# Fitting an antibody to the helical face of an HPt domain

The surface this antibody covers is built from helices. It combines a hydrophobic patch, a shallow stretch of alanine and glycine beside a histidine, and a rim of charged side chains. It belongs to an HPt domain-containing protein from Sphingomonadaceae.

Target sequence: MSGPDQKMEMLRERFHRRAASDRAEMVVALRQGDLPQLLRLAHGLAGIAAIFGYREVSVRASALEDGIERELDGTALADLGGALIAALDEVGGSSCDRRT

The binder is an Fv, a pair of heavy and light variable domains.

Starting design: VH: EVQLVESGPALVKPTQTLTLTCSFSGFSSSDFVGLVSWIRQPPGKALEWLALIFADESIRYITYSSSLKTRLTISKDTSKSQVVLTMTNMDPVDTATYYCARGEMDTVNFDLLIDLWGRGTLVTVSS VL: QPVLTQPPSASGTPGQRVTISCSGSSSNIGLYDISWYQQVPGTAPKLLIYGNNKRPSGVPDRFSGSKSATSASLAISGLQSEDEADYYCAAYEYKGDVTWVFGGGTKLTVL

Modelled complex:
């Protein structure tokens, strides 16, 4: 056993699982127009994602949070949410097979 | 017992660069996992956060107070169990007690907190 | 960019319950995880409450924290003379990078 920091490895793995769960919840919240839920999800991600090296997730989460607070319309919020979801798709590594 | 100790000059002149060292004792660098922040407090005034470093062998994250970021540099030397803060172009308004502090992140909710503070070191910037 | 606002002073007599408030200047403070720090004059701050209402080991249960949509509060029950100190609320926030913000502090006097 040569890993010097098992707590950091546990935190990174748990963050990857959290990001996948938050992504799924965010898709639902966008479809339902659930702004309170979108705000809670965005605020939580904005605070921690950058620490784990996912700065784009943090930037997009903050942008969605700001958009909700500024009461942007549904089209604008859907665009901001979509950008955050796309950033969340990159958490846990890249996939060459991810195509649409 | 885990302790953080700040060291550096008690007096600097305006325009000089301040260098402060935070030393950890009572644990090895391999046991240290967490965020280290520098916070200052001018005499009789509120606490002001300056910088944070979150670093181990696989992660390195550094951030600074937005108003002071052009003057600040934070680094961590795990081989010496030390964190160093450098602040350029010191001014009398920078007179304060400077603290280093250990942050923690819980594994369940990712709550960030500051759980251990050094004793602080007073730095006076005389005109 | 939240600004955490605290009353500059508070007071009570031994045995009383005292509360110290912390309110945000931007959106809903209910979104922030609030921590509280005690600073006895001439000493370093000490963590009292994190995660809005959690006490670290060694902090007496007469210290409690709570948060609503509009404010956070530190409550001290059974006030004692050694509780005379400055009290700070704090939060972290993201505006491009993670930053910590402290309230202005509340000086508690025990009469």
């Amino acid at each position: 056993m040569s890993g010097p920091d098992q707590k950091m490895e546990m935190l990174r793995e748990r963050f990857h699982r959290r990001a996948a769960s938050d992504r799924a919840e965010m898709v639902v919240a966008l479809r339902q127009g659930d702004l309170p839920q979108l705000l809670r999800l965005a605020h939580g991600l904005a605070g921690i994602a950058a620490i784990f090296g996912y700065r784009e997730v943090s930037v997009r989460a903050s942008a969605l949070e700001d958009g909700i607070e500024r009461e942007l319309d549904g089209t604008a919020l859907a665009d901001l949410g979509g950008a955050l979801i796309a950033a969340l798709d990159e958490v846990g590594g890249s996939s060459c097979d991810r195509r649409t | 017992e885990v302790q953080l100790v700040e060291s550096g000059p008690a007096l600097v002149k305006p325009t000089q660069t301040l260098t402060l060292t935070c030393s950890f004792s009572g644990f090895s660098s391999s046991d240290f996992v967490g965020l280290v922040s520098w916070i200052r407090q001018p005499p009789g005034k509120a606490l002001e956060w300056l910088a944070l470093i979150f670093a181990d062998e696989s992660i390195r994250y550094i951030t600074y107070s937005s108003s002071l970021k052009t003057r600040l540099t934070i680094s961590k030397d795990t081989s010496k169990s030390q964190v160093v803060l450098t602040m350029t172009n010191m001014d009398p308004v920078d007179t304060a007690t400077y603290y280093c502090a250990r942050g923690e992140m819980d594994t369940v909710n990712f709550d960030l907190l500051i759980d251990l503070w050094g004793r602080g070191t007073l730095v006076t910037v005389s005109s | 960019q939240p600004v955490l606002t605290q009353p500059p002073s508070a007071s009570g007599t031994p045995g009383q319950r005292v509360t110290i408030s912390c309110s945000g200047s931007s959106s809903n403070i209910g979104l922030y995880d609030i921590s509280w720090y005690q600073q006895v004059p001439g000493t370093a701050p000490k963590l009292l409450i994190y995660g809005n209402n959690k006490r670290p080991s060694g902090v007496p249960d007469r210290f409690s924290g709570s948060k609503s949509a509009t404010s956070a509060s530190l409550a001290i029950s059974g006030l004692q003379s050694e509780d005379e100190a400055d009290y700070y609320c704090a939060a972290y926030e993201y505006k491009g990078d993670v930053t910590w913000v402290f309230g202005g502090g509340t000086k508690l006097t025990v009469l």

Numbering runs sequentially along each chain rather than following an antibody convention. Binder residues are labelled heavy or light, and all others belong to the target. Every structure and effect on binding described here comes from a prediction model, with nothing measured in a laboratory. Each mutant is built on, and compared with, the best design so far, called the baseline.

## 1. Light positions 31 and 94

What valine in place of light Leu31 and serine in place of light Tyr94 produce is far weaker predicted binding. In the baseline, light Leu31 rests against the target's Leu39 and His43 and makes a backbone hydrogen bond to His43, while light Tyr94 covers Ala46 and Gly47. Both replacements are smaller and may leave gaps, but the mutant has no reliable pose in which to check.

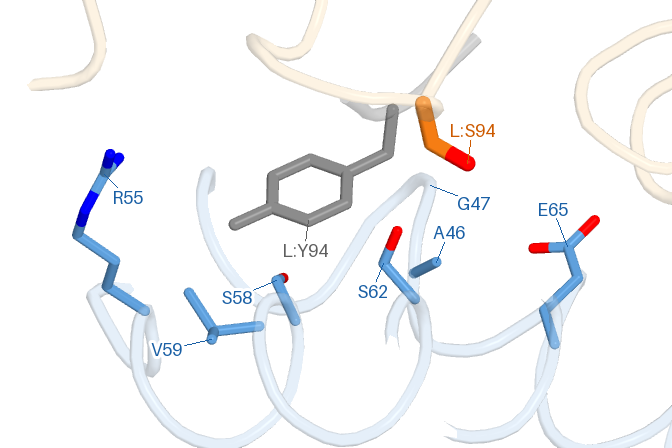
Serine in place of light Tyr94, overlaid on the baseline pose near Ala46 and Gly47, with the old side chain gray, the new one orange and target residues blue. Each close-up shows one of several predicted models, with close polar atoms joined by dashes; a bond that most other predictions lack is treated as absent in the text.

## 2. Heavy position 107 and light position 31

Our model estimates that isoleucine in place of heavy Thr107, with valine in place of light Leu31, diminishes binding. Heavy Thr107, in CDR-H3, lies against the target's Met10 and Leu11 and forms a backbone hydrogen bond to Arg14. Isoleucine trades its hydroxyl for extra hydrocarbon, while valine shortens the reach of light position 31. The mutant's placement is uncertain, and either mutation could be responsible.

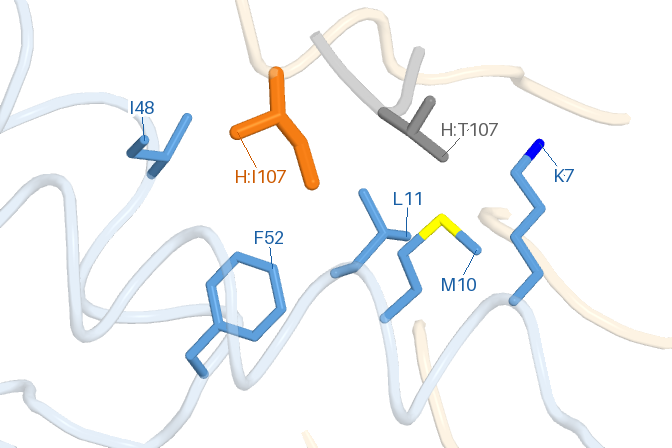
Isoleucine in place of heavy Thr107, overlaid on the baseline pose near Met10 and Leu11.

## 3. Heavy position 54 and light position 94

As for tyrosine in place of heavy Phe54 and phenylalanine in place of light Tyr94, the mutant is predicted to bind more loosely. One ring gains a hydroxyl and the other loses one, yet both keep their partners: the target's Met8 and Ile51 for the heavy residue, Ala46 and Gly47 for the light. Nearby, the salt bridge from light Lys95 to Asp66 disappears. That may contribute, although the contacts give no firm explanation.

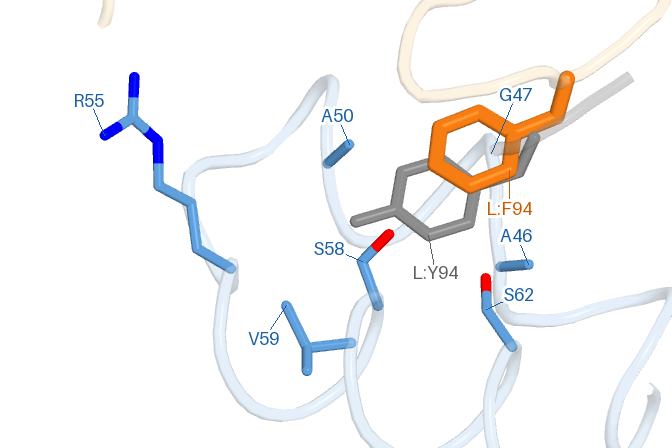
Phenylalanine in place of light Tyr94, with the target's Ala46, Gly47 and Ala50.

## 4. Heavy position 56 and light position 94

Consider isoleucine in place of heavy Asp56 and leucine in place of light Tyr94. Relative to the baseline, predicted affinity is lowered. Heavy Asp56 touches the target's Met8 and sits near the like-charged Asp5, so a hydrophobic replacement looks sensible on paper. Leucine, meanwhile, replaces a flat ring with a branched side chain over Ala46 and Gly47. No dependable pose emerges, and any benefit from removing the repulsion stays hidden.

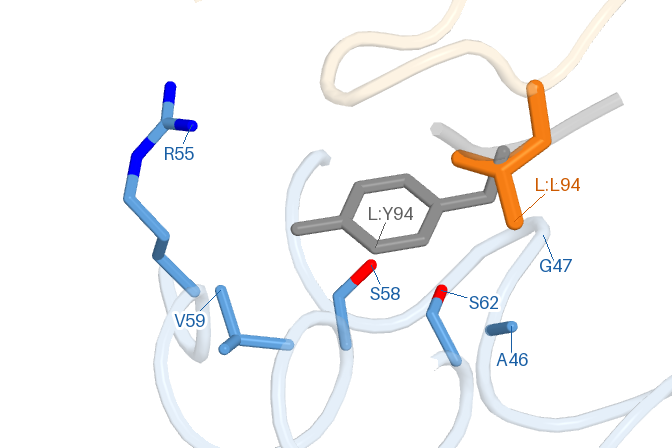
Leucine in place of light Tyr94, with the target's Ala46 and Gly47.

## 5. Light positions 94 and 97

If asparagine in place of light Tyr94 and tyrosine in place of light Asp97 are tested together, the mutant is expected to come out far behind the baseline. Both alter CDR-L3. The first makes the cover over the target's Ala46 and Gly47 smaller and more polar, and the second removes the charge that pairs with Arg55. The model cannot settle on a binding arrangement, so their effects cannot be separated.

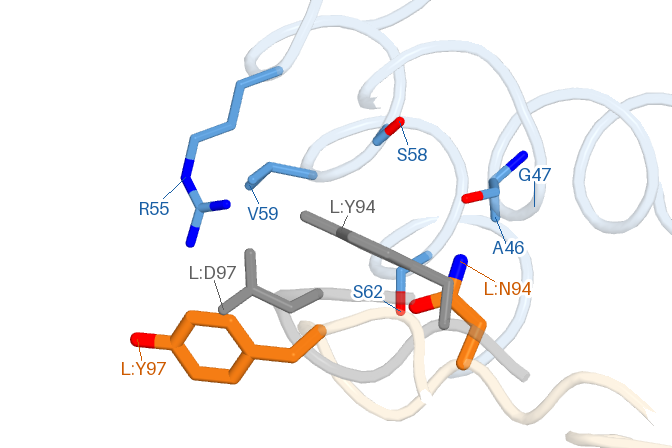
Asparagine in place of light Tyr94 and tyrosine in place of light Asp97, overlaid on the baseline pose near Ala46, Gly47 and Arg55.

## 6. Heavy position 54 and light position 27

Tryptophan in place of heavy Phe54 and lysine in place of light Ser27 produce essentially unaltered predicted binding. The larger ring keeps the target's Met8 and Ile51 and also reaches Leu11, while heavy Ile59 picks up Ile51. Light position 27 has no lasting contact with either side chain. The patch seems to have room for tryptophan, but extra contact need not bring an advantage, and the baseline stays.

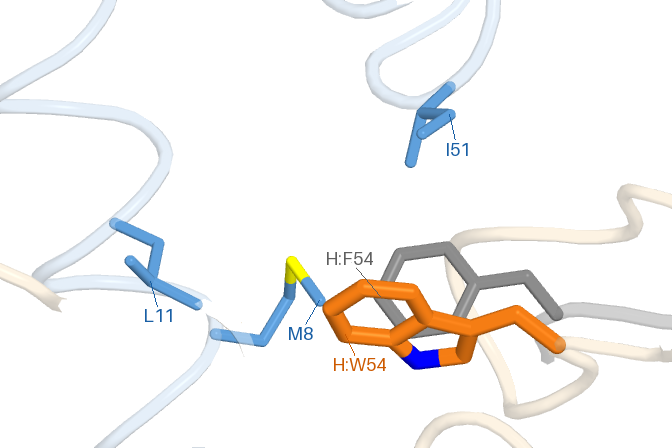
Tryptophan in place of heavy Phe54, with the target's Met8, Leu11 and Ile51.

## 7. Heavy position 110 and light position 94

The model estimates that tryptophan in place of heavy Phe110, with serine in place of light Tyr94, greatly diminishes binding. Heavy Phe110 nestles among the target's Arg14, Phe15, Arg18, Ile48 and Phe52, and so enclosed a site may not accept a larger ring. That remains an inference, since the pose is unreliable and the tyrosine over Ala46 and Gly47 is removed as well.

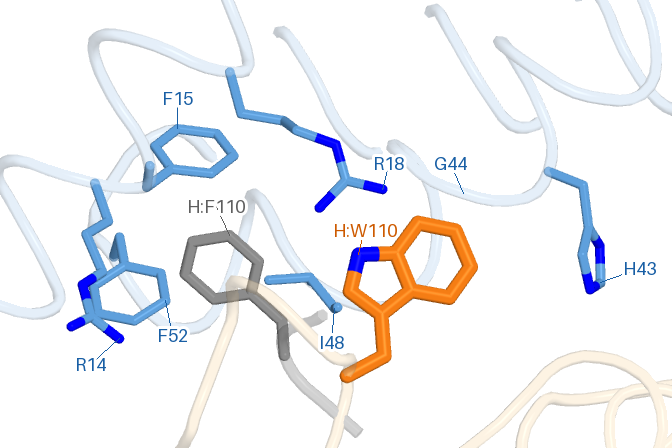
Tryptophan in place of heavy Phe110, with the target's Arg14, Phe15, Arg18, Ile48 and Phe52.

## 8. Heavy position 61 and light position 97

With phenylalanine in place of heavy Tyr61 and tyrosine in place of light Asp97, the antibody is predicted to bind far more loosely. Heavy Tyr61 leans on the target's Ala50 and Ile51, and phenylalanine removes only its hydroxyl. Light Asp97, the partner of Arg55, becomes bulky and neutral. Both mutants carrying that tyrosine lack a trustworthy pose, which casts suspicion on it without isolating it.

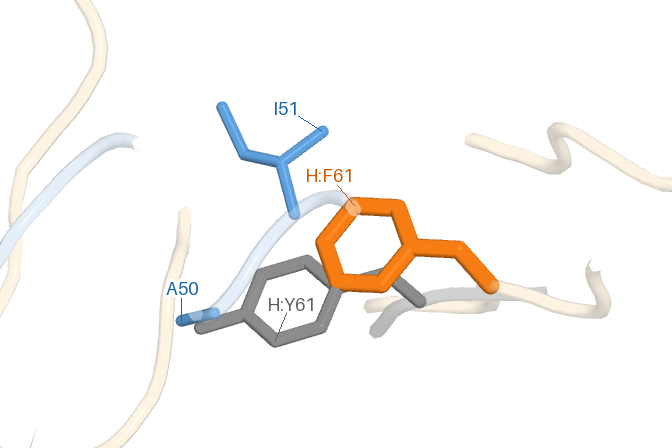
Phenylalanine in place of heavy Tyr61, with the target's Ala50 and Ile51.

## 9. Heavy position 112 and light position 31

Take threonine in place of heavy Leu112 and valine in place of light Leu31. Computed affinity is sharply lowered. The original leucines contact the target's Ile51 and its Leu39 and His43, respectively. Shorter side chains that branch close to the backbone may fail to reach these surfaces, though the mutant is not placed with confidence. Valine at light position 31 has now fared poorly alongside three different mutations.

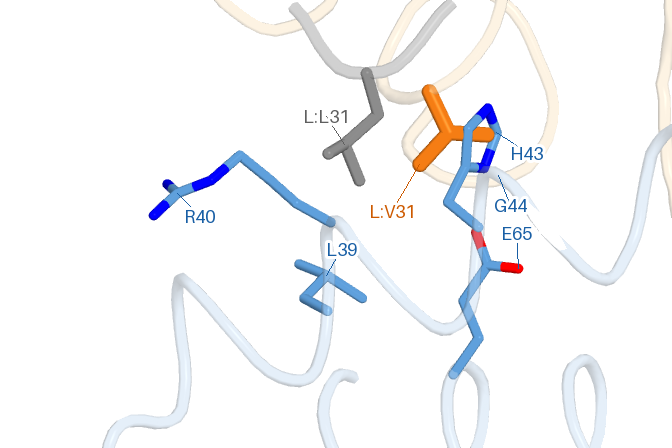
Valine in place of light Leu31, overlaid on the baseline pose near Leu39, Arg40 and His43.

## 10. Heavy position 108 and light position 92

A mutant with glutamate in place of heavy Val108 and proline in place of light Tyr92 should, by prediction, come out about level with the baseline. The valine only grazes the target's Arg14, and the glutamate brushes Arg14 and Arg18 without forming a salt bridge. Proline gives up the tyrosine's faint contact with Ile48.

Elsewhere, heavy Thr107 settles against Arg14, light Leu31 leaves Leu39, and light Lys95 loses its salt bridge to Asp66. That bridge therefore seems dispensable here. Neither mutation is carried forward.

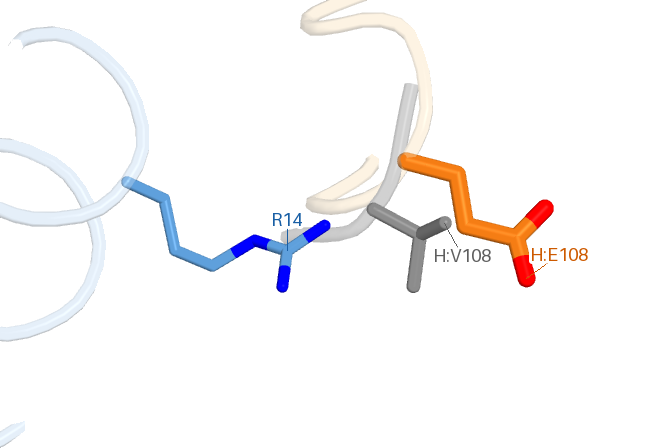
Glutamate in place of heavy Val108, with the target's Arg14.

## 11. Heavy position 105 and light position 94

What leucine in place of heavy Met105 and glycine in place of light Tyr94 yield is much weaker modelled binding. The flexible methionine fits against the target's Leu11, Ile51 and Phe52, where a shorter, branched leucine may adapt less well. Glycine removes the side chain over Ala46 and Gly47 and could loosen CDR-L3. Without a credible pose, both explanations remain tentative.

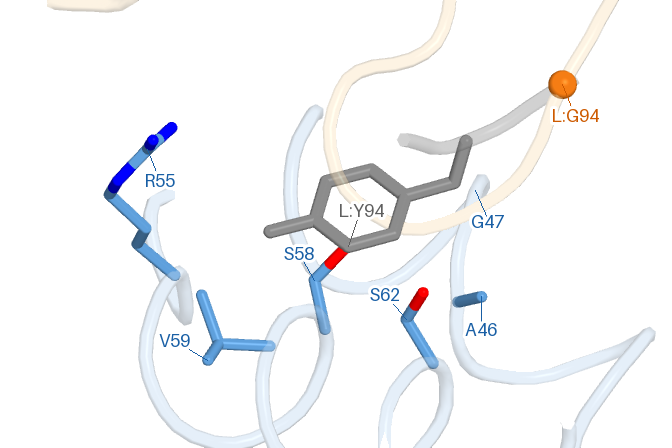
Glycine in place of light Tyr94, with the target's Ala46 and Gly47.

## 12. Heavy positions 29 and 59

Our model estimates that leucine in place of heavy Ser29 and leucine in place of heavy Ile59 boost binding. Position 29 makes no persistent target contact before or after. At position 59, in CDR-H2, isoleucine meets the target's Phe52, whereas leucine also reaches Met8 and Ile51. Moving the branch point outward plausibly improves the fit, although an indirect effect from position 29 is possible.

The gain comes despite the loss of the salt bridge from light Asp97 to Arg55, so that pairing appears inessential. Both mutations enter the baseline.

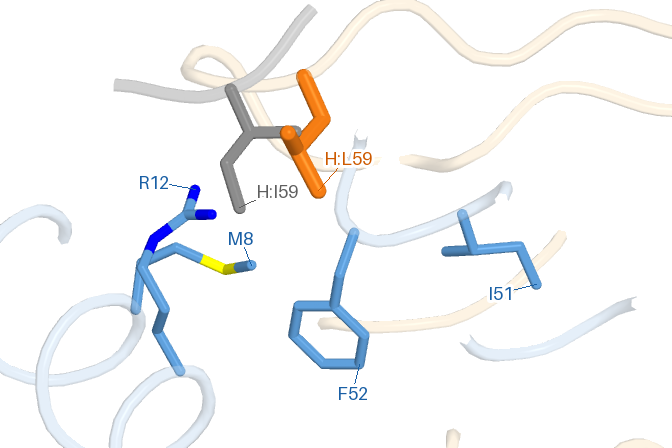
Leucine in place of heavy Ile59, with the target's Met8, Ile51 and Phe52.

## 13. Heavy position 59 and light position 32

Given alanine in place of heavy Leu59 and phenylalanine in place of light Tyr32, the antibody is expected to bind far more loosely than the baseline. Alanine is probably too short to span the target's Met8, Ile51 and Phe52, which fits the idea that reach matters here. However, light Tyr32 lies against His43, and losing its hydroxyl could also count. The modelled pose is too uncertain to decide.

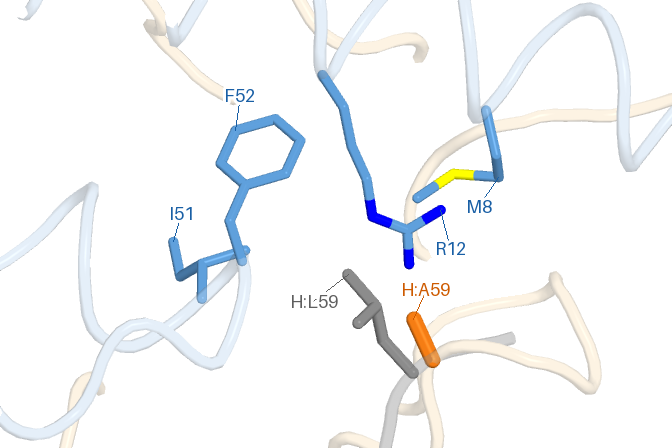
Alanine in place of heavy Leu59, with the target's Met8, Ile51 and Phe52.

## 14. Heavy positions 32 and 109

Consider leucine in place of heavy Phe32 and threonine in place of heavy Asn109. Predicted affinity is raised above the baseline. Neither residue at position 32 holds a steady contact with the target. Heavy Asn109 only skims Arg18, whereas the threonine makes a backbone hydrogen bond to it, perhaps because its branched side chain favors a suitable loop shape.

Light Leu31 also gains contact with Arg40, and light Lys95 with Glu65, suggesting a wider adjustment. The mutations share the credit, and both join the baseline.

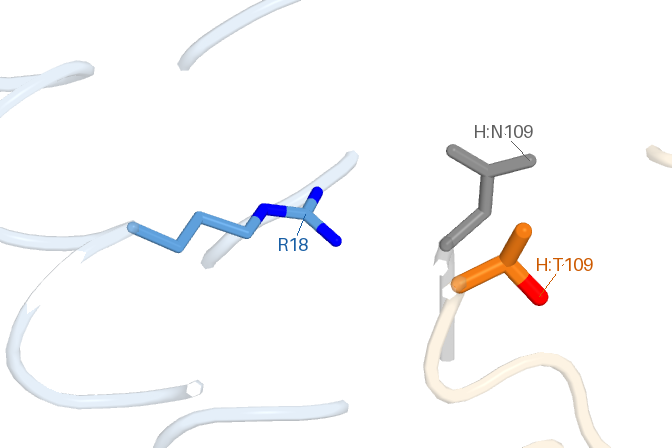
Threonine in place of heavy Asn109, with the target's Arg18.

## 15. Heavy positions 106 and 107

If threonine in place of heavy Asp106 and isoleucine in place of heavy Thr107 are combined, the result is predicted to fall behind the baseline. Position 106 remains in marginal contact with the target's Leu11. The isoleucine keeps the packing against Lys7, Met10 and Leu11 and the backbone hydrogen bond to Arg14.

Heavy Met105 even gains contact with Leu11 and a backbone hydrogen bond to Lys7, but light Leu31 loses Arg40 and light Lys95 loses Glu65. The local contacts do not explain the decline, and the cost may lie in how the whole antibody sits.

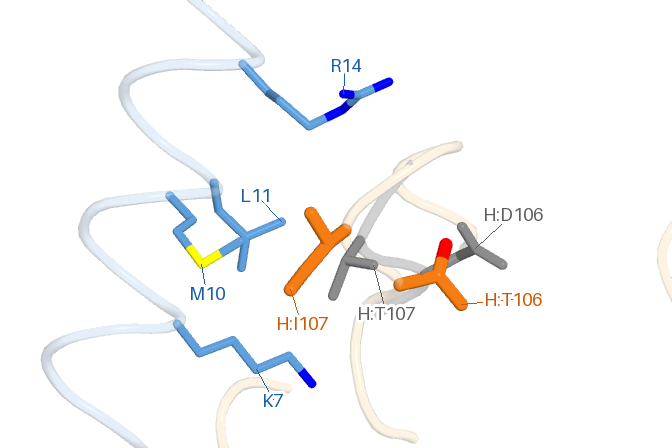
Threonine in place of heavy Asp106 and isoleucine in place of heavy Thr107, with the target's Lys7, Met10, Leu11 and Arg14.

## 16. Light positions 28 and 94

Lysine in place of light Asn28 and serine in place of light Tyr94 produce tighter predicted binding. The asparagine has no regular partner, but the long, positive lysine forms a salt bridge with the target's Glu69. Serine exchanges the packing on Ala46 and Gly47 for a hydrogen bond to the backbone of His43. Light Lys95 moves against Asp66, although light Val98 loses Ile51 and light Glu93 approaches the like-charged Glu65.

The same serine appears in mutants 1 and 7, which fare very poorly with different companion mutations on the starting baseline. The tyrosine is thus replaceable in this setting, though serine's own contribution is unknown. Both mutations are kept.

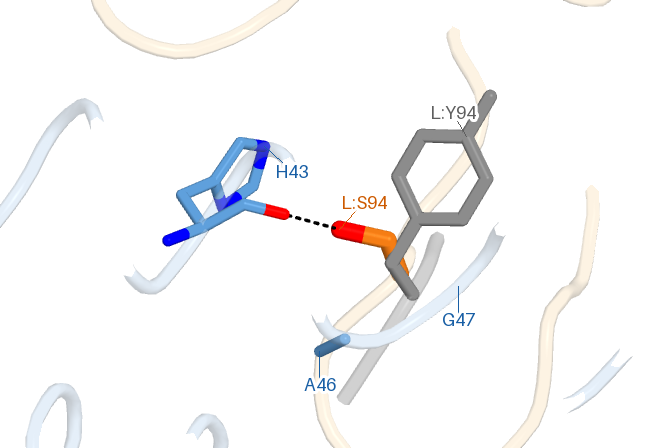
Serine in place of light Tyr94, with the target's His43, Ala46 and Gly47.

## What the predictions favor against this target

Mutant 16 is the best design overall, with a confidently modelled interface and predicted binding far better than at the start. It carries heavy Leu29, Leu32, Leu59 and Thr109, together with light Lys28 and Ser94.

Final design: VH: EVQLVESGPALVKPTQTLTLTCSFSGFSLSDLVGLVSWIRQPPGKALEWLALIFADESLRYITYSSSLKTRLTISKDTSKSQVVLTMTNMDPVDTATYYCARGEMDTVTFDLLIDLWGRGTLVTVSS VL: QPVLTQPPSASGTPGQRVTISCSGSSSKIGLYDISWYQQVPGTAPKLLIYGNNKRPSGVPDRFSGSKSATSASLAISGLQSEDEADYYCAAYESKGDVTWVFGGGTKLTVL

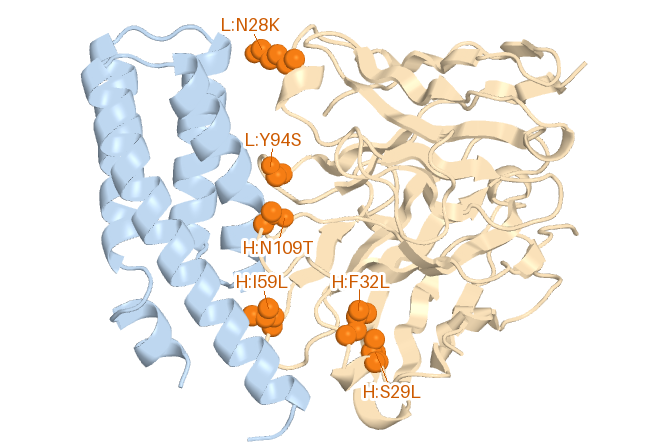
The whole final complex, with the target pale blue, the binder pale orange and the side chains that differ from the start as orange spheres.

The predictions favor well-fitted hydrophobic side chains over the target's Met8, Leu11, Ile51 and Phe52. Heavy Leu59 and Met105 supply reach, supported by heavy Val33, Phe54, Tyr61 and Leu112, while heavy Phe110 fills the site beside Phe15 and Ile48. At the edge of this patch, threonines at heavy positions 107 and 109 hydrogen bond to Arg14 and Arg18, and heavy Ser58 does so to Arg12.

On the light chain, they favor Leu31 and Tyr32 against the target's His43, with Ser94 reaching its backbone. The acidic rim suits positive side chains: light Lys28 pairs with Glu69, and light Lys95 with Asp66 and Glu69.

The changes to avoid are less certain, because every mutation comes with a companion. The predictions discourage shortening light Leu31 or heavy Leu59 and Leu112, enlarging heavy Phe110, and placing leucine at heavy 105, isoleucine at heavy 107 or tyrosine at light 97. Light position 94 calls for judging each residue in its setting, since the same serine belongs both to some of the poorest designs and to the best.